The binder, a nanobody, covers a surface built from loops, strands and short stretches of helix on bis(5'-nucleosyl)-tetraphosphatase [asymmetrical] from Clostridia. It is a mixed surface, where aromatic rings lie among acidic, basic and neutral polar side chains.

Target sequence: MKYEISCGGVVFTRIEGKILYVIIKSLEGYYGFPKGHMEGNETEEQTALREIFEETGLKVKLLPGFKTIVEYPLPKKEGVTKRVIYFAAEYENQEITYQKEELHGVYLMTYEEAMDVFQFENNRRVLKKVNEFINNIKY

Starting nanobody: EVQLVESGGGLVQPGGSLTLSCAASGFTFSTLYMAWYRQAPGKKRELVAFINNGGRTQYMDSVKGRFTISRDNAKNSVYLQMNSLRAEDTAVYYCAAVDITSEFISWGQGTLVTVSS

Co-folded model of the target and the binder:
């Protein structure tokens, strides 16, 4: 079994007590999370931090104790499974920046707003797991 | 392998209506989300309308209330009803299928819609 591995994160911040999630919109028009392929000798965490920074301009902290994995086959690459590893990631007091040639946009959304715009069920499932995790831990 | 065939494009006057059709084959239709994109000359291809396998829809702001996406699972087909057409709707319209299990996107060849006086 061969894997094509990407790492990323469900990035959030707290503004006046509200949790807001960082949601990207791809050039294809789909809402999702920042992620990308592992490079060189990166760990999964290093890949996630780099991809989040490249796509959103945010320097985040990964929450210990959370990691979730989504897998699906790649139809054009026989015998290859895509694996996406998602962390939960928090930031404070930073402005989002992104490259318009690479993304349609980057948005801050409530849980409900994100769940409403997601087209893929995998993203809803991932966000639900992160939302439950961060609401079940004390800061 | 997914195959997508669009039809229904043509020349229409501003304020007119047009229905685009897309027939899909070579896959299990129940695992697909369907979409319409458009590309005007010199512009990037943009998502116009989206419909999931259960019939829930999303639209770009400029077409909301004027365009309706629908699907007929028995015929493996998706449609775009375009009403109150404007000159800025002129574009090549592409049917797209997104395989929800692999997130792979397949594209049709496109059908030209021209809105002109």
């Amino acid at each position: 079994m061969k894997y094509e591995i990407s790492c990323g994160g469900v990035v959030f911040t707290r503004i006046e007590g509200k949790i807001l999630y960082v949601i990207i919109k791809s050039l294809e028009g789909y809402y999702g999370f920042p992620k990308g392929h592992m490079e060189g000798n990166e760990t999964e965490e290093q890949t996630a931090l780099r991809e989040i920074f490249e796509e959103t301009g945010l320097k985040v902290k990964l929450l210990p104790g959370f990691k979730t994995i989504v897998e699906y086959p790649l139809p054009k690459k026989e015998g290859v499974t895509k694996r996406v590893i998602y962390f939960a990631a928090e930031y404070e007091n930073q402005e989002i920046t992104y490259q318009k040639e690479e993304l349609h946009g980057v948005y801050l959304m409530t849980y409900e707003e994100a769940m409403d715009v997601f087209q893929f069920e995998n993203n809803r499932r991932v966000l639900k797991k992160v939302n439950e995790f961060i609401n079940n831990i004390k800061y | 392998e997914v195959q997508l065939v669009e039809s229904g494009g043509g020349l229409v006057q501003p304020g007119g209506s047009l229905t685009l059709s897309c027939a899909a084959s070579g896959f299990t239709f129940s695992t697909l989300y369907m979409a319409w994109y458009r590309q005007a000359p010199g512009k990037k291809r943009e998502l116009v309308a989206f419909i999931n396998n259960g019939g829930r829809t999303q639209y770009m702001d400029s077409v909301k209330g004027r365009f309706t996406i629908s699907r007929d699972n028995a015929k493996n087909s998706v449609y775009l009803q375009m009403n109150s057409l404007r000159a800025e709707d002129t574009a090549v319209y592409y049917c797209a299928a997104v395989d929800i299990t692999s997130e792979f996107i397949s594209w049709g060849q496109g059908t030209l819609v021209t809105v002109s006086s």

Nothing here is measured in the lab: the structures are predicted, and each effect is judged from the computed interface. Residues are numbered sequentially along each chain, not by an antibody scheme. Each variant is made from, and compared with, the best design so far.

## E103W

The first mutation replaces the binder's Glu103, in CDR3, with a bulky tryptophan. The starting design cannot be placed reliably on the target, so we cannot say what the glutamate touches. The variant is predicted to bind worse. Its placement is also uncertain, leaving no contacts to explain why.

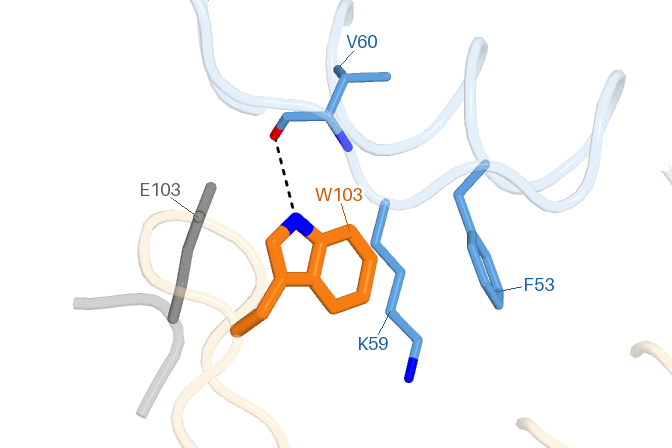
E103W near target Phe53, Lys59 and Val60, with the old binder laid onto the new pose; the old side chain is gray, the new one orange and target residues blue. In every panel, a dashed line is a polar contact in that particular model; a bond that most other predictions lack is treated as absent in the text.

## Y33F

In CDR1, Y33F removes the hydroxyl from the binder's Tyr33, whose partners are likewise unknown. Predicted binding is worse than for the start. The nanobody still has no settled position, so the hydroxyl cannot be assigned a role.

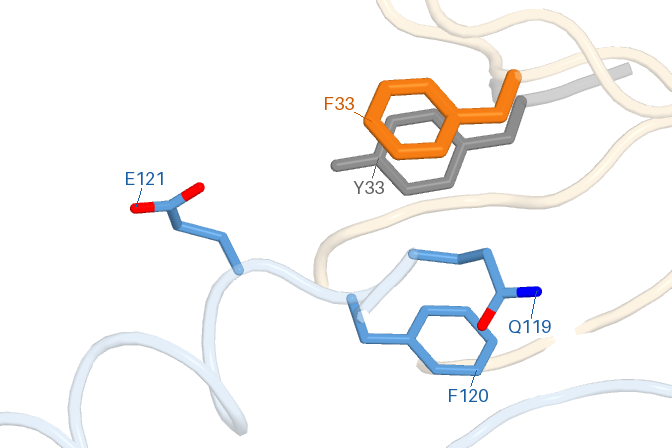
Y33F with target Gln119, Phe120 and Glu121.

## Q58R and S102T

Q58R puts a positive charge in CDR2, while S102T adds a methyl group in CDR3; neither original residue has dependable contacts. Together they give a variant predicted to bind worse. Its pose is unresolved, and the two effects cannot be separated.

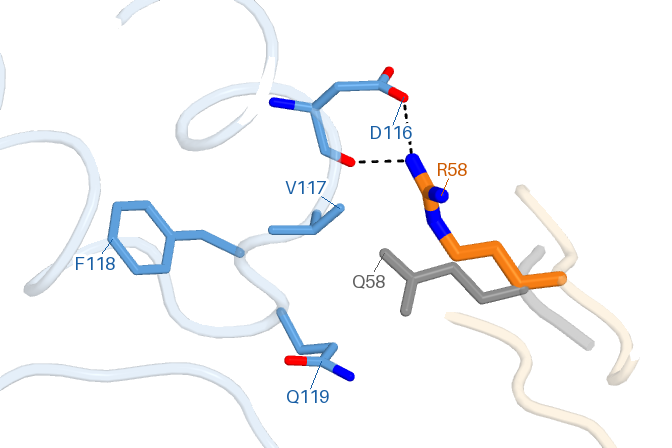
Q58R with target Asp116, Val117, Phe118 and Gln119.

## E103F

Back at the binder's Glu103, still without a known partner, phenylalanine replaces the acid. This variant is expected to bind worse. Both aromatic replacements fare poorly, hinting that a large ring is unsuitable here, although neither yields a trustworthy structure.

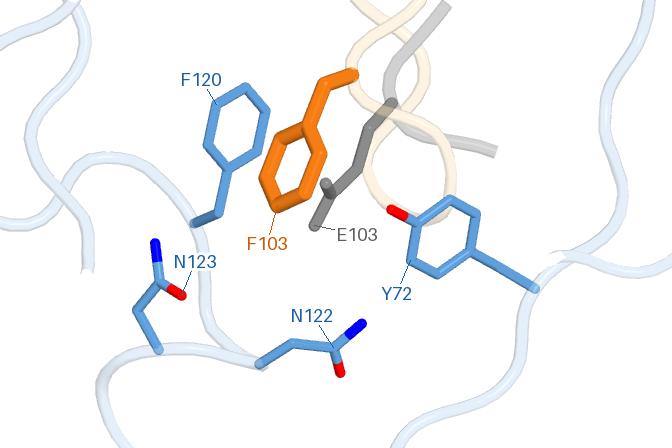
E103F with target Tyr72, Phe120, Asn122 and Asn123.

## Q58N

Q58N keeps the amide of the binder's Gln58, whose surroundings remain undefined, but shortens its reach by one carbon. The prediction is for worse binding. Length may matter, though no credible pose is available to check that.

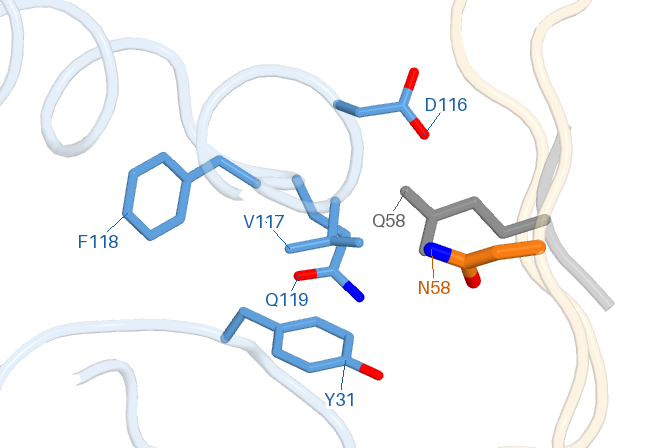
Q58N with target Tyr31, Asp116, Val117, Phe118 and Gln119.

## Y33R

Here the ring of the binder's Tyr33, its contacts still undetermined, gives way to a flexible, positively charged arginine. The variant is predicted to bind worse, and its doubtful placement offers no explanation. The start remains the best design so far.

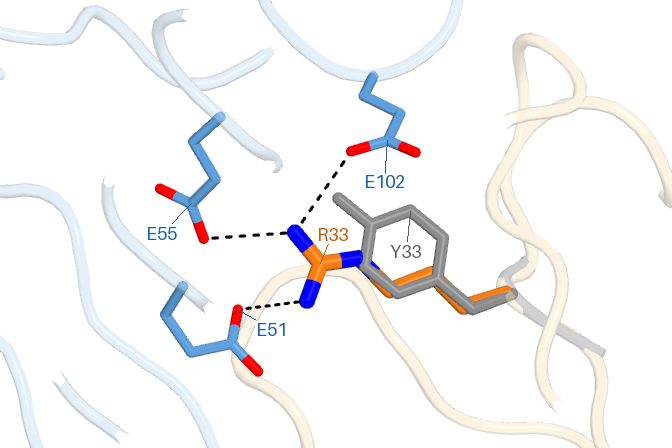
Y33R near target Glu51, Glu55 and Glu102, with the old binder laid onto the new pose.

## F104E

F104E exchanges a hydrophobic CDR3 ring, with no assignable contacts, for a carboxylate. The variant is predicted to bind far better, and the mutation is carried forward.

The nanobody now adopts a well-defined pose, with its Glu104 against the target's Pro75 and Lys76. An acid plausibly suits a loop bearing a lysine better than phenylalanine does, although the modelled contact is packing rather than a salt bridge.

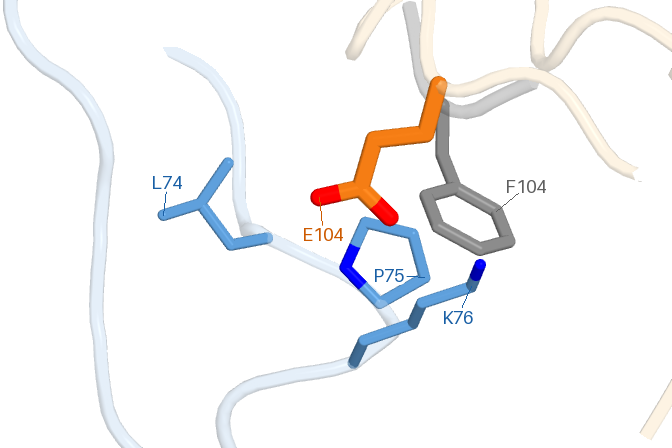
F104E with target Leu74, Pro75 and Lys76.

## I100P

The binder's Ile100, in CDR3, only grazes target Phe120, and I100P replaces it with proline. Predicted binding is far better, making this the best design so far.

Pro100 touches Phe120 just as lightly, so direct contact does not explain the gain. Proline restricts the backbone and may hold CDR3 in a shape that presents the neighbouring residues to the target.

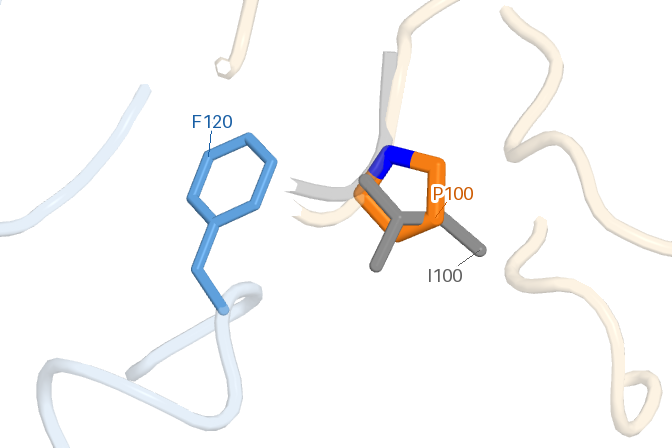
I100P with target Phe120.

## F50Y

F50Y adds a hydroxyl to the binder's Phe50, a CDR2 residue resting against target Tyr30 and Gln119. The variant is predicted to bind far worse and can no longer be placed reliably. Perhaps the tip of the ring has no room for a hydroxyl, or would bury it without a hydrogen-bond partner.

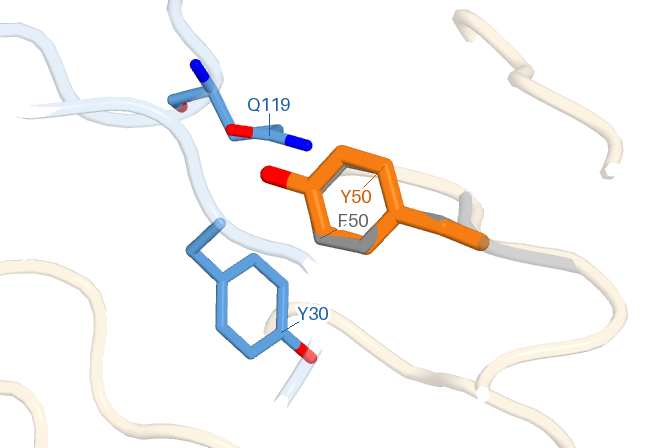
F50Y with target Tyr30 and Gln119, the variant laid onto the earlier design's pose.

## E103D

In the best design so far, the binder's Glu103 lies against target Phe120. E103D preserves its charge and removes a methylene. Computed binding is far worse, and the pose becomes uncertain.

Charge alone is apparently insufficient. Taken with the earlier aromatic replacements, this suggests a need for a slender side chain long enough to lie along the target's ring.

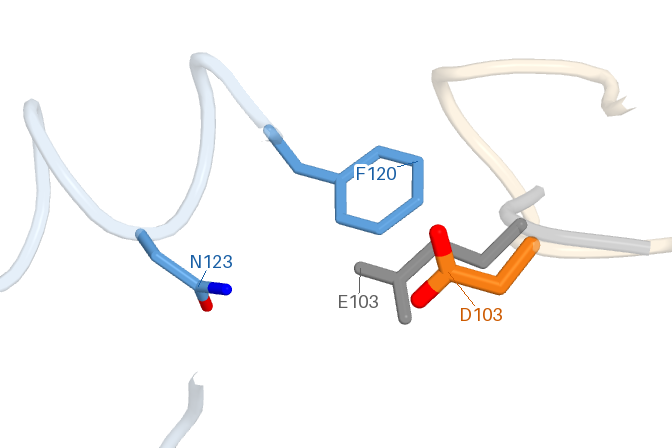
E103D with target Phe120 and Asn123, the variant laid onto the earlier design's pose.

## I105F

Toward the end of CDR3, the binder's Ile105 leans on target Glu28. Enlarging it with I105F gives a variant expected to bind far worse.

Phe105 reaches target Tyr30 as well as Glu28, and the binder's Tyr33 gains a hydrogen bond to the backbone of target Gln119. However, the binder's framework Tyr37 loses its hydrogen bond to Tyr30. The larger ring may disturb that pairing at a cost the new contacts do not repay.

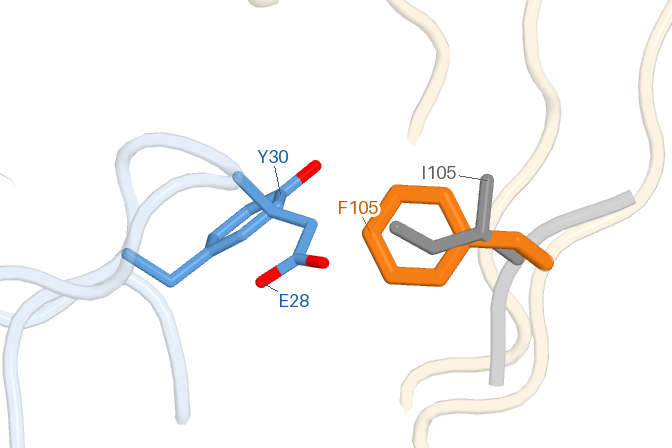
I105F with target Glu28 and Tyr30.

## R56Q

R56Q neutralizes the binder's Arg56 in CDR2. This arginine forms a salt bridge with target Asp116 and hydrogen-bonds to its backbone, but also sits near the positive charge of target Arg124. The variant is predicted to bind far worse, with no dependable pose. The attachment to Asp116 probably outweighs any repulsion from Arg124.

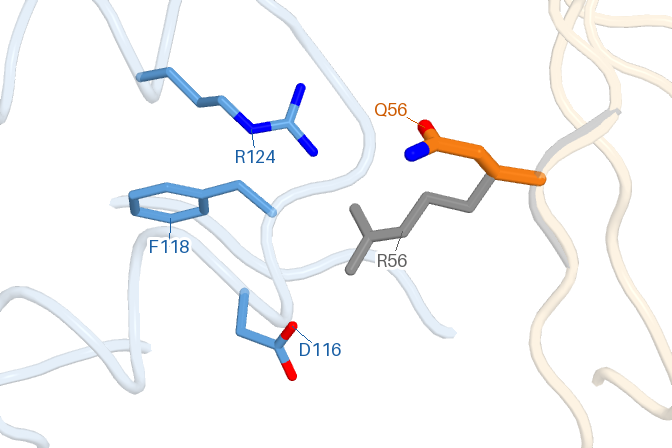
R56Q with target Asp116, Phe118 and Arg124, the variant laid onto the earlier design's pose.

## V98S

At the base of CDR3, the binder's Val98 contacts target Phe120, and V98S makes it smaller and polar. Binding comes out far worse in the prediction.

Ser98 still meets Phe120, while the binder's Ile105 gains contact with target Tyr30 and its Thr101 leaves target Tyr72. Serine likely offers the ring a poorer hydrophobic surface and lets the loop settle differently.

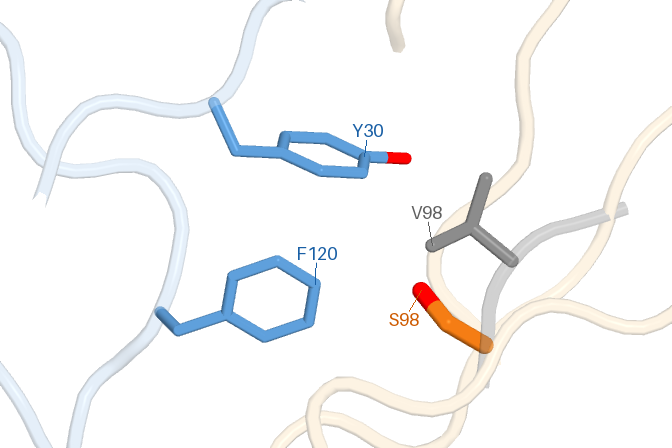
V98S with target Tyr30 and Phe120.

## Y33F and D99E

Y33F removes the hydroxyl from the binder's Tyr33, which now sits against target Phe120. D99E lengthens its CDR3 Asp99, which just brushes target Pro75 and Phe120. The pair is predicted to bind better, and both mutations are kept.

Phe33 maintains the contact with Phe120, while Glu99 skims only that ring. These small differences do not explain the gain, and neither mutation can take the credit. Y33F alone is unfavorable in the starting design, so either its effect depends on context or D99E compensates.

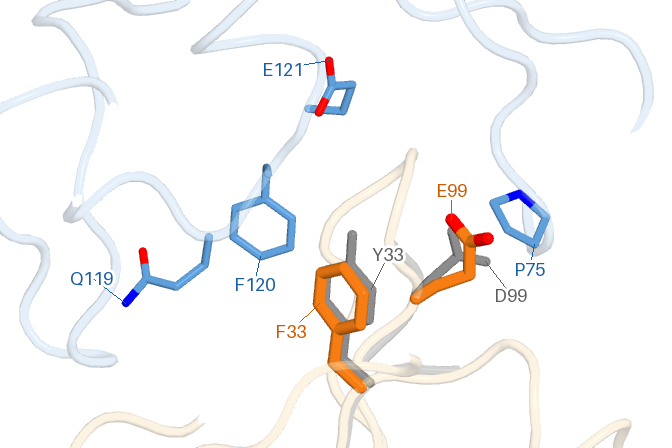
Y33F and D99E with target Pro75, Gln119, Phe120 and Glu121.

## Q58R and E99D

Q58R replaces the binder's Gln58, which hydrogen-bonds to the backbone of target Val117 and both lies against and hydrogen-bonds to target Gln119. E99D restores aspartate where the binder's Glu99 lightly meets target Phe120. This variant is predicted to bind far worse and is set aside.

The nanobody shifts: its Arg58 forms a salt bridge with target Glu78, and its Arg56 leaves target Asp116 and Arg124. Its Asp99 contacts target Tyr30 and Phe120 but approaches the like-charged Glu28. Losing the CDR2 hydrogen bonds is a plausible cause. Both variants containing Q58R fare poorly, though neither isolates it.

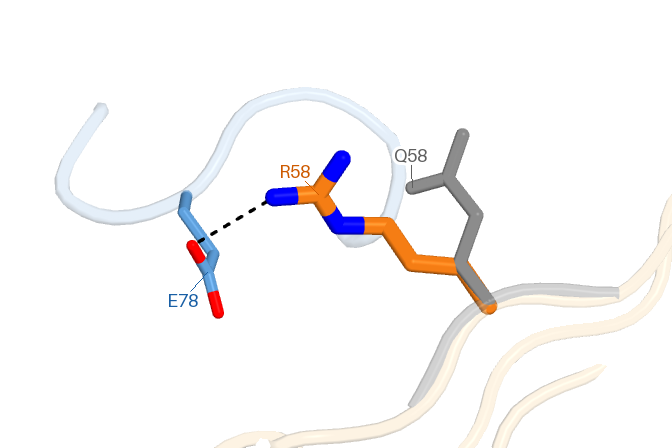
Q58R with target Glu78, the old binder laid onto the new pose.

## What the target wants

The best design overall carries Y33F, D99E, I100P and F104E. It has a confidently modelled interface and is predicted to bind far better than the start.

Final nanobody: EVQLVESGGGLVQPGGSLTLSCAASGFTFSTLFMAWYRQAPGKKRELVAFINNGGRTQYMDSVKGRFTISRDNAKNSVYLQMNSLRAEDTAVYYCAAVEPTSEEISWGQGTLVTVSS

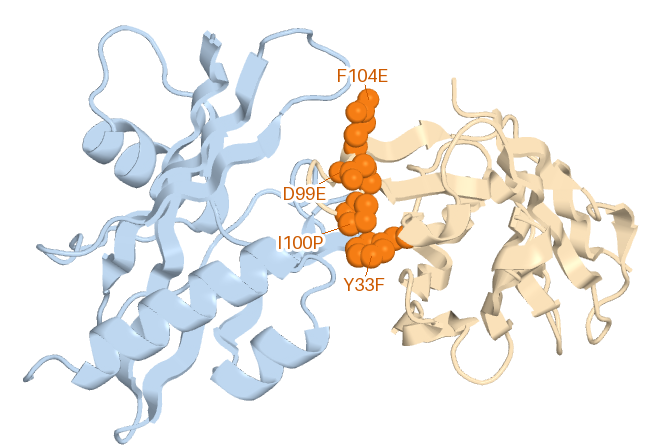
The whole final complex, with the target pale blue, the binder pale orange and side chains that differ from the start as orange spheres.

The predictions favor surrounding target Phe120 with a ring at binder position 33, a compact hydrophobic residue at 98 and the full length of glutamate at 103. In the rest of CDR3, they favor proline at 100 and glutamate at 104, beside target Lys76, while the binder's Thr101 and Ser102 cover target Tyr72.

In CDR2, they favor Arg56 paired with target Asp116, the Gln58 amide reaching target Val117 and Gln119, and an unhydroxylated Phe50 against target Tyr30 and Gln119. The framework also takes part, though it is untested by mutation: Tyr37 hydrogen-bonds to target Tyr30 and the Glu28 backbone, Leu47 rests on target Gly29, and Lys44 bonds to the backbone of target Glu101.

The predictions argue against adding a hydroxyl at binder position 50, neutralizing 56, putting serine at 98, shortening 103, or placing aromatic rings at 103 through 105. On this surface, they favor preserving side-chain reach and existing hydrogen bonds over adding bulk for extra contact.